Researcher: The target is Leucine rich repeat containing 20 from Chondrichthyes, possibly just one domain of it: MAADAARVARIVNEAVEEGSSSLDLGNCKLNIFPVALFKVMRNIKENIHYISLANNEMKSVTSEFISNFKQLRELNLEGNSLKQLPDAVMSLMHLTAINLARNKFSVFPEQLTEVKTLENINLEENQIVEVPVEKIRSLPSLKILNLKSNPLSTEALAMCHSDSQHHILTVTDQKAQ

The starting design is a 77-residue minibinder: MREKLEKELRKFFEEFIPGTNEESAAQRVKRLKEKNPEAYERFLEALEKGKKTGDEDDMTERALRALAGLSEDELER

Modeller: All the structures and binding changes here are computed predictions, not experimental observations.

Researcher: What does F16→E + Q27→A do to the binder?

Modeller: It is expected to reduce affinity sharply, and the mutant has no reliable docked structure. Binder F16, in helix 1, normally rests on a nonpolar patch formed by target A5, V8, P34, A36 and L37, whereas Q27, in helix 2, makes no lasting contact. Burying glutamate's charge in that patch is the likelier problem, though the pair doesn't separate the two mutations.

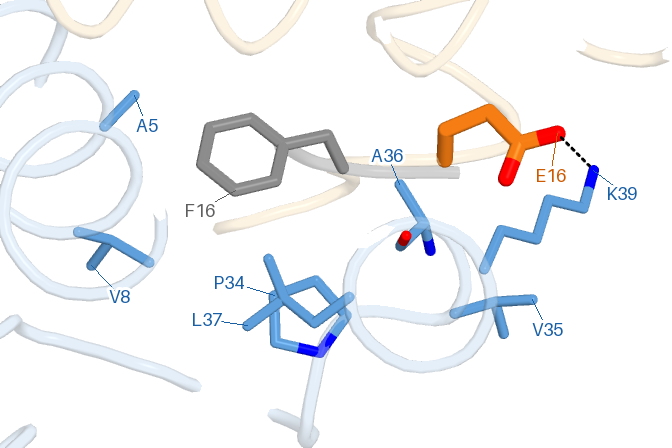
Binder F16→E beside target A5, V8, P34, A36 and L37, with the old side chain gray, the new one orange and target residues blue. Each close-up shows one of several predicted models, with close polar atoms joined by dashes; the text goes by what most predictions agree on, which may be fewer bonds.

Researcher: And L75→V, in helix 5?

Modeller: The modelled interaction is essentially unchanged. Leucine lies against target A5 and A6, while the shorter valine meets A3 instead. One small hydrophobic contact seems to substitute for another, and the parent sequence stays.

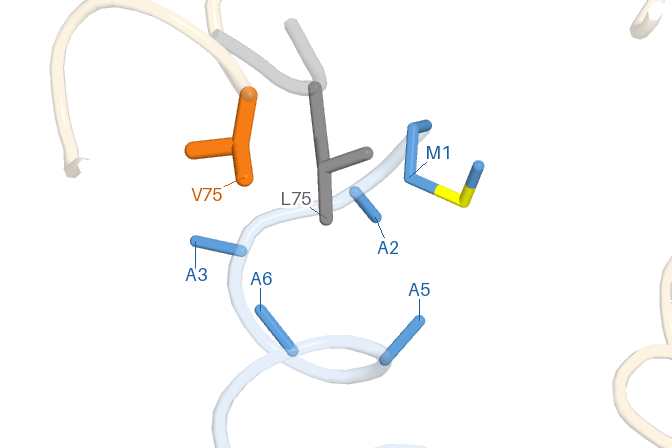
Binder L75→V with target A2, A3, A5 and A6.

Researcher: How does R28→N, in helix 2, compare?

Modeller: It ranks level with the parent sequence and isn't kept. Neither side chain holds a contact with the target. Elsewhere, binder L75 picks up target A2, while binder E15 and L64 stop packing against target V35 and N13, respectively, with no apparent net effect.

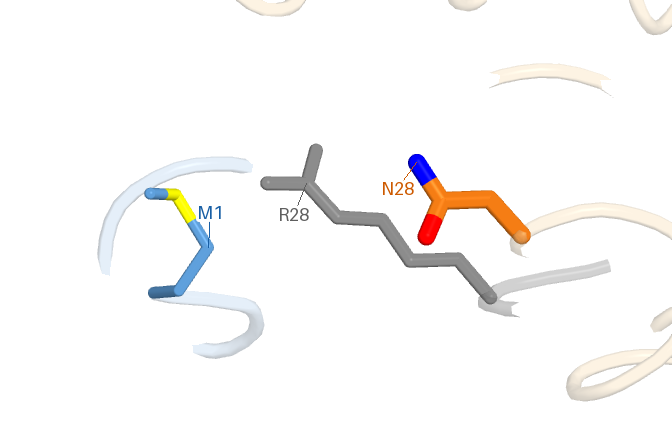
Binder R28→N with target M1.

Researcher: What about F16→L by itself?

Modeller: The modelled interaction gets much weaker, and the binder can no longer be placed with confidence. Leucine is hydrophobic too, so that property alone isn't enough for the patch around target P34, A36 and L37. Its short, forked side chain may fit the surface poorly.

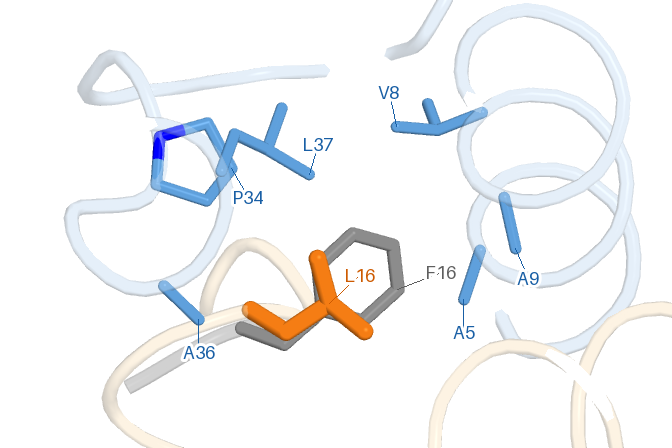
Binder F16→L among target A5, V8, P34, A36 and L37.

Researcher: What happens with E15→L + L64→V?

Modeller: That mutant ranks lower. In helix 1, binder L15 keeps the backbone hydrogen bonds to target V35 and A36 but loses glutamate's salt bridge with K39. In helix 4, binder L64 spans target A9, V12, N13, L37 and V40, whereas valine reaches only A9 and V40. Either loss could matter, and a new bridge from binder D57 to target K39 apparently doesn't compensate.

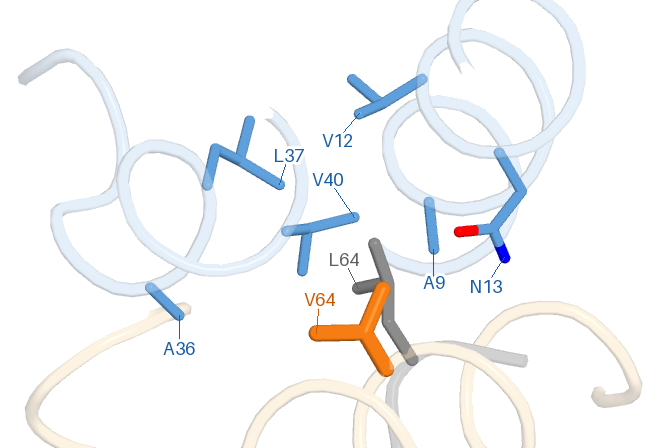
Binder L64→V facing target A9, V12, N13, L37 and V40.

Researcher: And D57→G, in helix 4?

Modeller: Predicted affinity hardly moves, so the parent sequence stands. Aspartate leans on target K39 and R42, while glycine offers only a backbone hydrogen bond to R42. The neighbours appear to fill in: binder D55 forms a salt bridge with target R42, and binder E56 packs against target K39.

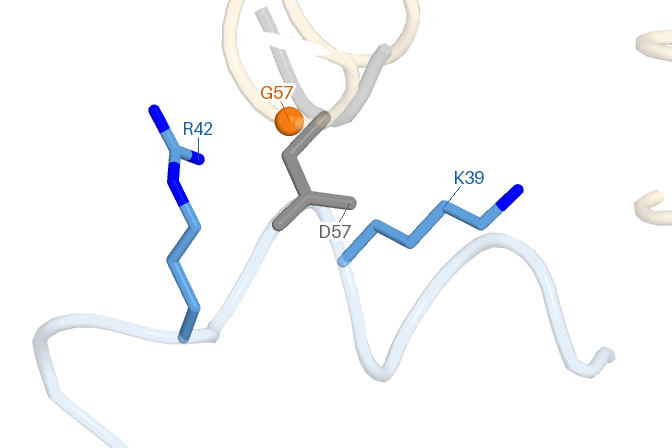
Binder D57→G near target K39 and R42.

Researcher: How does F16→V + R65→A + L75→I + E76→A fare?

Modeller: It ranks far lower, with no dependable pose. Binder R65 and E76 only graze target N13 and A3, and position 75 has already tolerated valine. Suspicion therefore falls on binder V16, probably too short to cover phenylalanine's patch, although the other mutations could contribute.

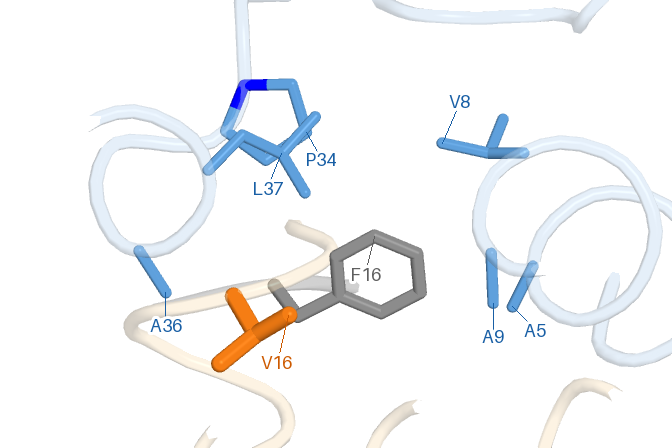
Binder F16→V with target A5, V8, P34, A36 and L37.

Researcher: What about E15→K + F16→G + E56→D + D57→E?

Modeller: A large drop in affinity is predicted, and the docking becomes uncertain. Glycine removes the binder's hydrophobic side chain at 16, and lysine at 15 would put a positive charge beside target K39. The helix 4 swaps keep their negative charge near target K39 and R42 and look milder, but their effects can't be singled out.

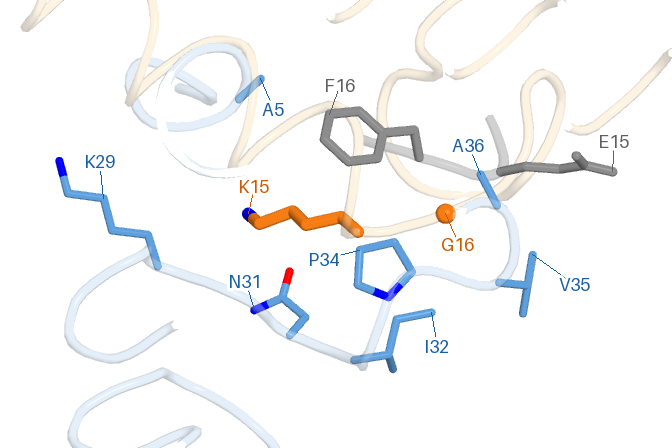
Binder F16→G + E15→K, laid onto the earlier design's pose, with target A5, P34, V35 and A36.

Researcher: And R28→Q + L64→F + R65→E + E76→P?

Modeller: The modelled interaction gets weaker, and there is no trustworthy pose to inspect. Of these binder residues, only L64 has substantial contacts in the parent sequence. A rigid ring may be too bulky between target A9, V12, L37 and V40, but the charge reversal at binder 65 or a proline in helix 5 could also be responsible.

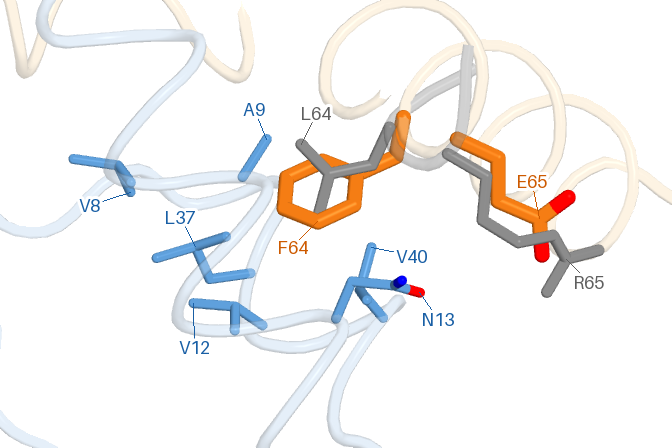
Binder L64→F + R65→E near target A9, V12, N13, L37 and V40.

Researcher: What does D57→P do?

Modeller: It is expected to reduce affinity. Binder P57 loses aspartate's contacts with target K39 and R42. Since glycine is tolerated, the missing side chain is unlikely to be the whole explanation. Proline constrains the backbone and lacks an amide hydrogen, which may disturb this part of helix 4.

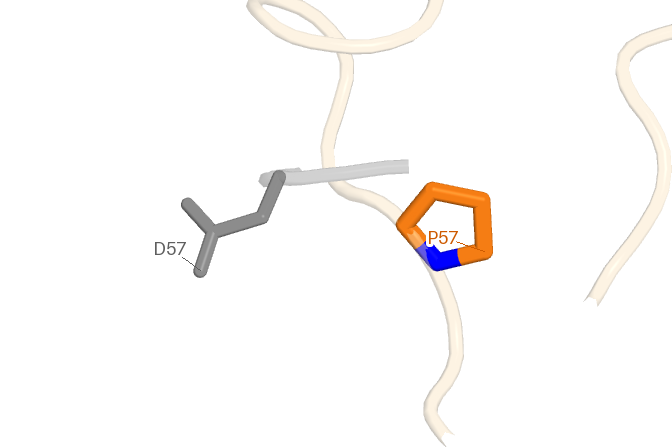
Binder D57→P, with the old binder laid onto the new pose and no target residue close enough to draw.

Researcher: How about F16→M + E72→D?

Modeller: This mutant ranks higher and becomes the parent sequence. Binder M16 keeps the packing on target P34, A36 and L37, though not on A5 and V8. Being unbranched and flexible, it may adapt where leucine cannot. In helix 5, binder E72 only brushes target R7 and R10, but D72 forms a salt bridge with R10 and touches A3. The gain could come from either mutation or both.

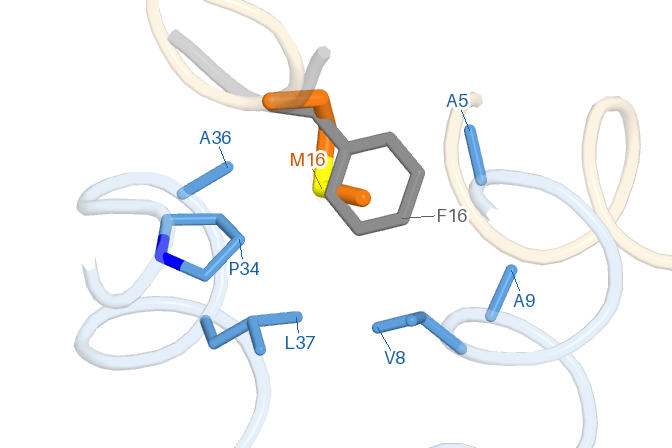
Binder F16→M with target A5, V8, P34, A36 and L37.

Researcher: What comes of R31→Q + E61→K?

Modeller: No real change in affinity is expected, and neither mutation is kept. Binder 31, in helix 2, gives up only a glancing contact with target M1. In helix 4, binder K61 loses the salt bridge to target R42 but still packs on V40, which suggests that the bridge is dispensable.

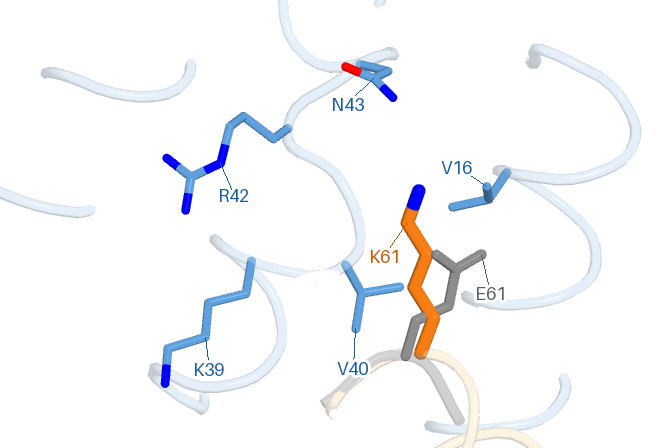
Binder E61→K beside target V40 and R42.

Researcher: And E61→L?

Modeller: The modelled interaction gets stronger, so this is the new parent sequence. Leucine plausibly makes a better nonpolar partner for target V40 than either charged side chain. Binder D55 takes over the salt bridge to target R42, binder T60 gains target V40, and binder R65 hydrogen-bonds to target N13. Some packing is lost, including binder M16 on target P34 and binder L64 on target V12.

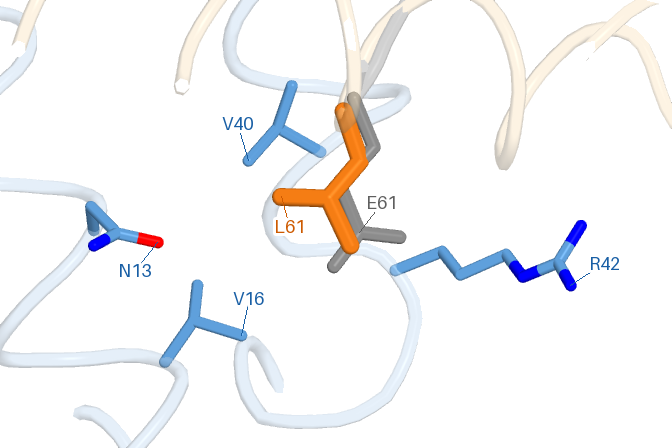
Binder E61→L with target N13, V16, V40 and R42.

Researcher: What is the effect of P18→I + A68→K?

Modeller: The mutant ranks much lower and has no convincing pose. Binder P18, in the loop after helix 1, rests on target I32. Binder A68, in helix 4, fits against target A9 and R10, with a backbone hydrogen bond to R10. Lysine could crowd that spot and repel the arginine, while losing proline could loosen the loop.

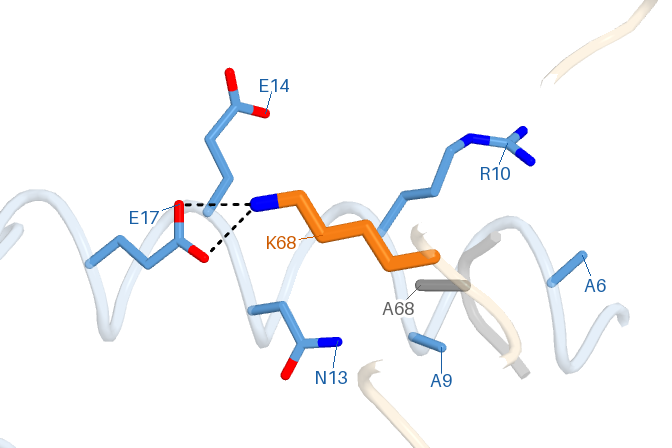
Binder A68→K near target A6, A9, R10 and N13.

Researcher: How does E56→D + G69→A do?

Modeller: It is expected to enhance affinity, and both mutations carry forward. Binder D56 keeps the salt bridge to target K39, position 69 has no steady contact before or after, and binder L32 newly touches target M1. Those contacts explain little. Alanine may stabilize helix 4 better than glycine, or the shorter acid may hold its bridge more firmly.

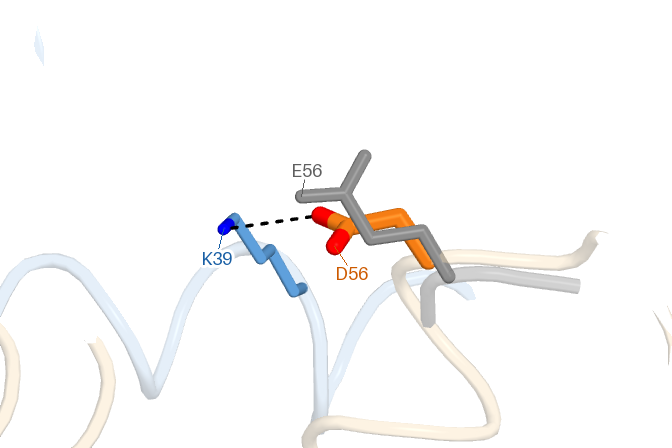
Binder E56→D with target K39.

Researcher: And L61→R + L67→P?

Modeller: Predicted affinity falls steeply, with no reliable placement of the binder. Arginine replaces the leucine on target V40 and brings positive charge near R42, although lysine there was no worse than glutamate. Proline is the stronger suspect, since it probably breaks helix 4 and removes binder L67's packing on target M1, A5, A6 and A9.

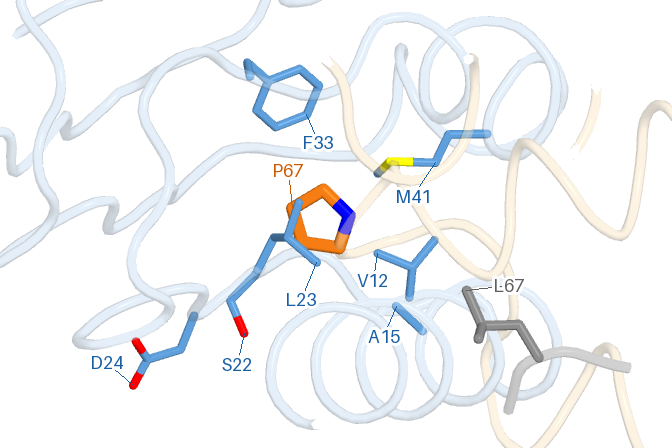
Binder L67→P, laid onto the earlier design's pose, with target V12, A15, L23, F33 and M41.

Researcher: What about E14→I + R28→I + E34→K + K49→E?

Modeller: That ranks higher and becomes the parent sequence. None of these positions, spread over binder helices 1 to 3, makes a steady target contact with either side chain. Binder M16 gains target V8 and A9 and binder I17 gains target M1, while binder E15 and L32 lose packing on target V35 and M1, respectively. An indirect effect on the fold is possible, but the contacts don't establish a cause.

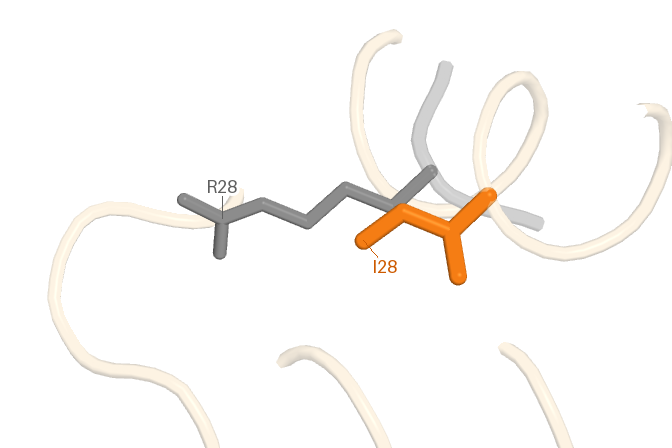
Binder R28→I, with no target residue near enough to draw.

Researcher: And E8→K, in helix 1?

Modeller: The modelled interaction stays about the same, as does the parent sequence. Neither residue engages the target, which is probably why the charge reversal matters so little.

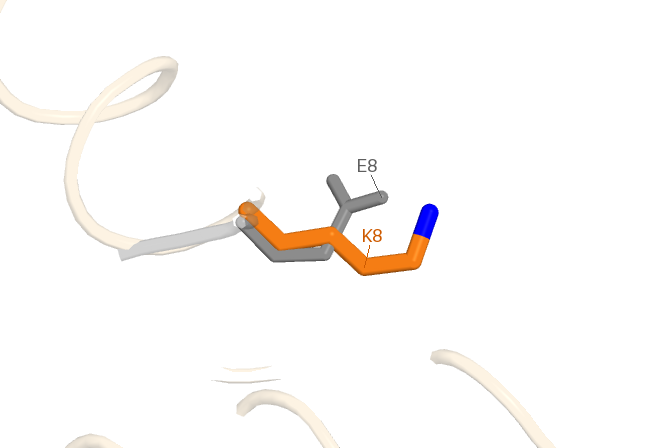
Binder E8→K, with no target residue within drawing range.

Researcher: Which design is best overall?

Modeller: The one carrying E14→I + F16→M + R28→I + E34→K + K49→E + E56→D + E61→L + G69→A + E72→D. It ranks far above the start, and its interface is predicted with confidence.

Its sequence is: MREKLEKELRKFFIEMIPGTNEESAAQIVKRLKKKNPEAYERFLEALEEGKKTGDDDDMTLRALRALAALSDDELER

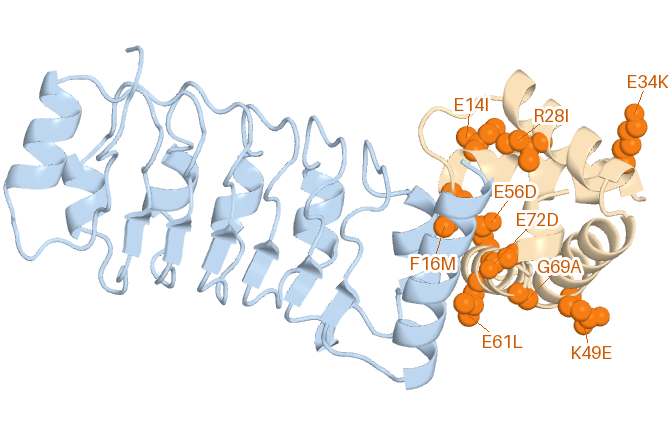
The whole final complex, with the target pale blue, the binder pale orange and side chains that differ from the start as orange spheres.

Researcher: So what does this target want from a binder?

Modeller: The predictions favor a closely fitted hydrophobic centre. Binder 16 covers target V8, A9, A36 and L37, where methionine or phenylalanine suits. Along helix 4, they favor leucine at 61 and 64 against target V40, leucine at 67 against A5, A6 and A9, and a small alanine at 68 beside R10.

Around that centre, acids meet the target's positive charges: binder E15 and D56 pair with K39, D55 and D57 with R42, and D72 with R10. Binder E15 also makes backbone hydrogen bonds to target V35 and A36.

The clearest things to avoid are leucine at binder 16 and proline at 57. On the evidence of combined mutants, the predictions also disfavor charged or small residues at 16, resizing L64, proline at 67, and lysine at 15 or 68. Binder positions 8, 28 and 75 appear more forgiving.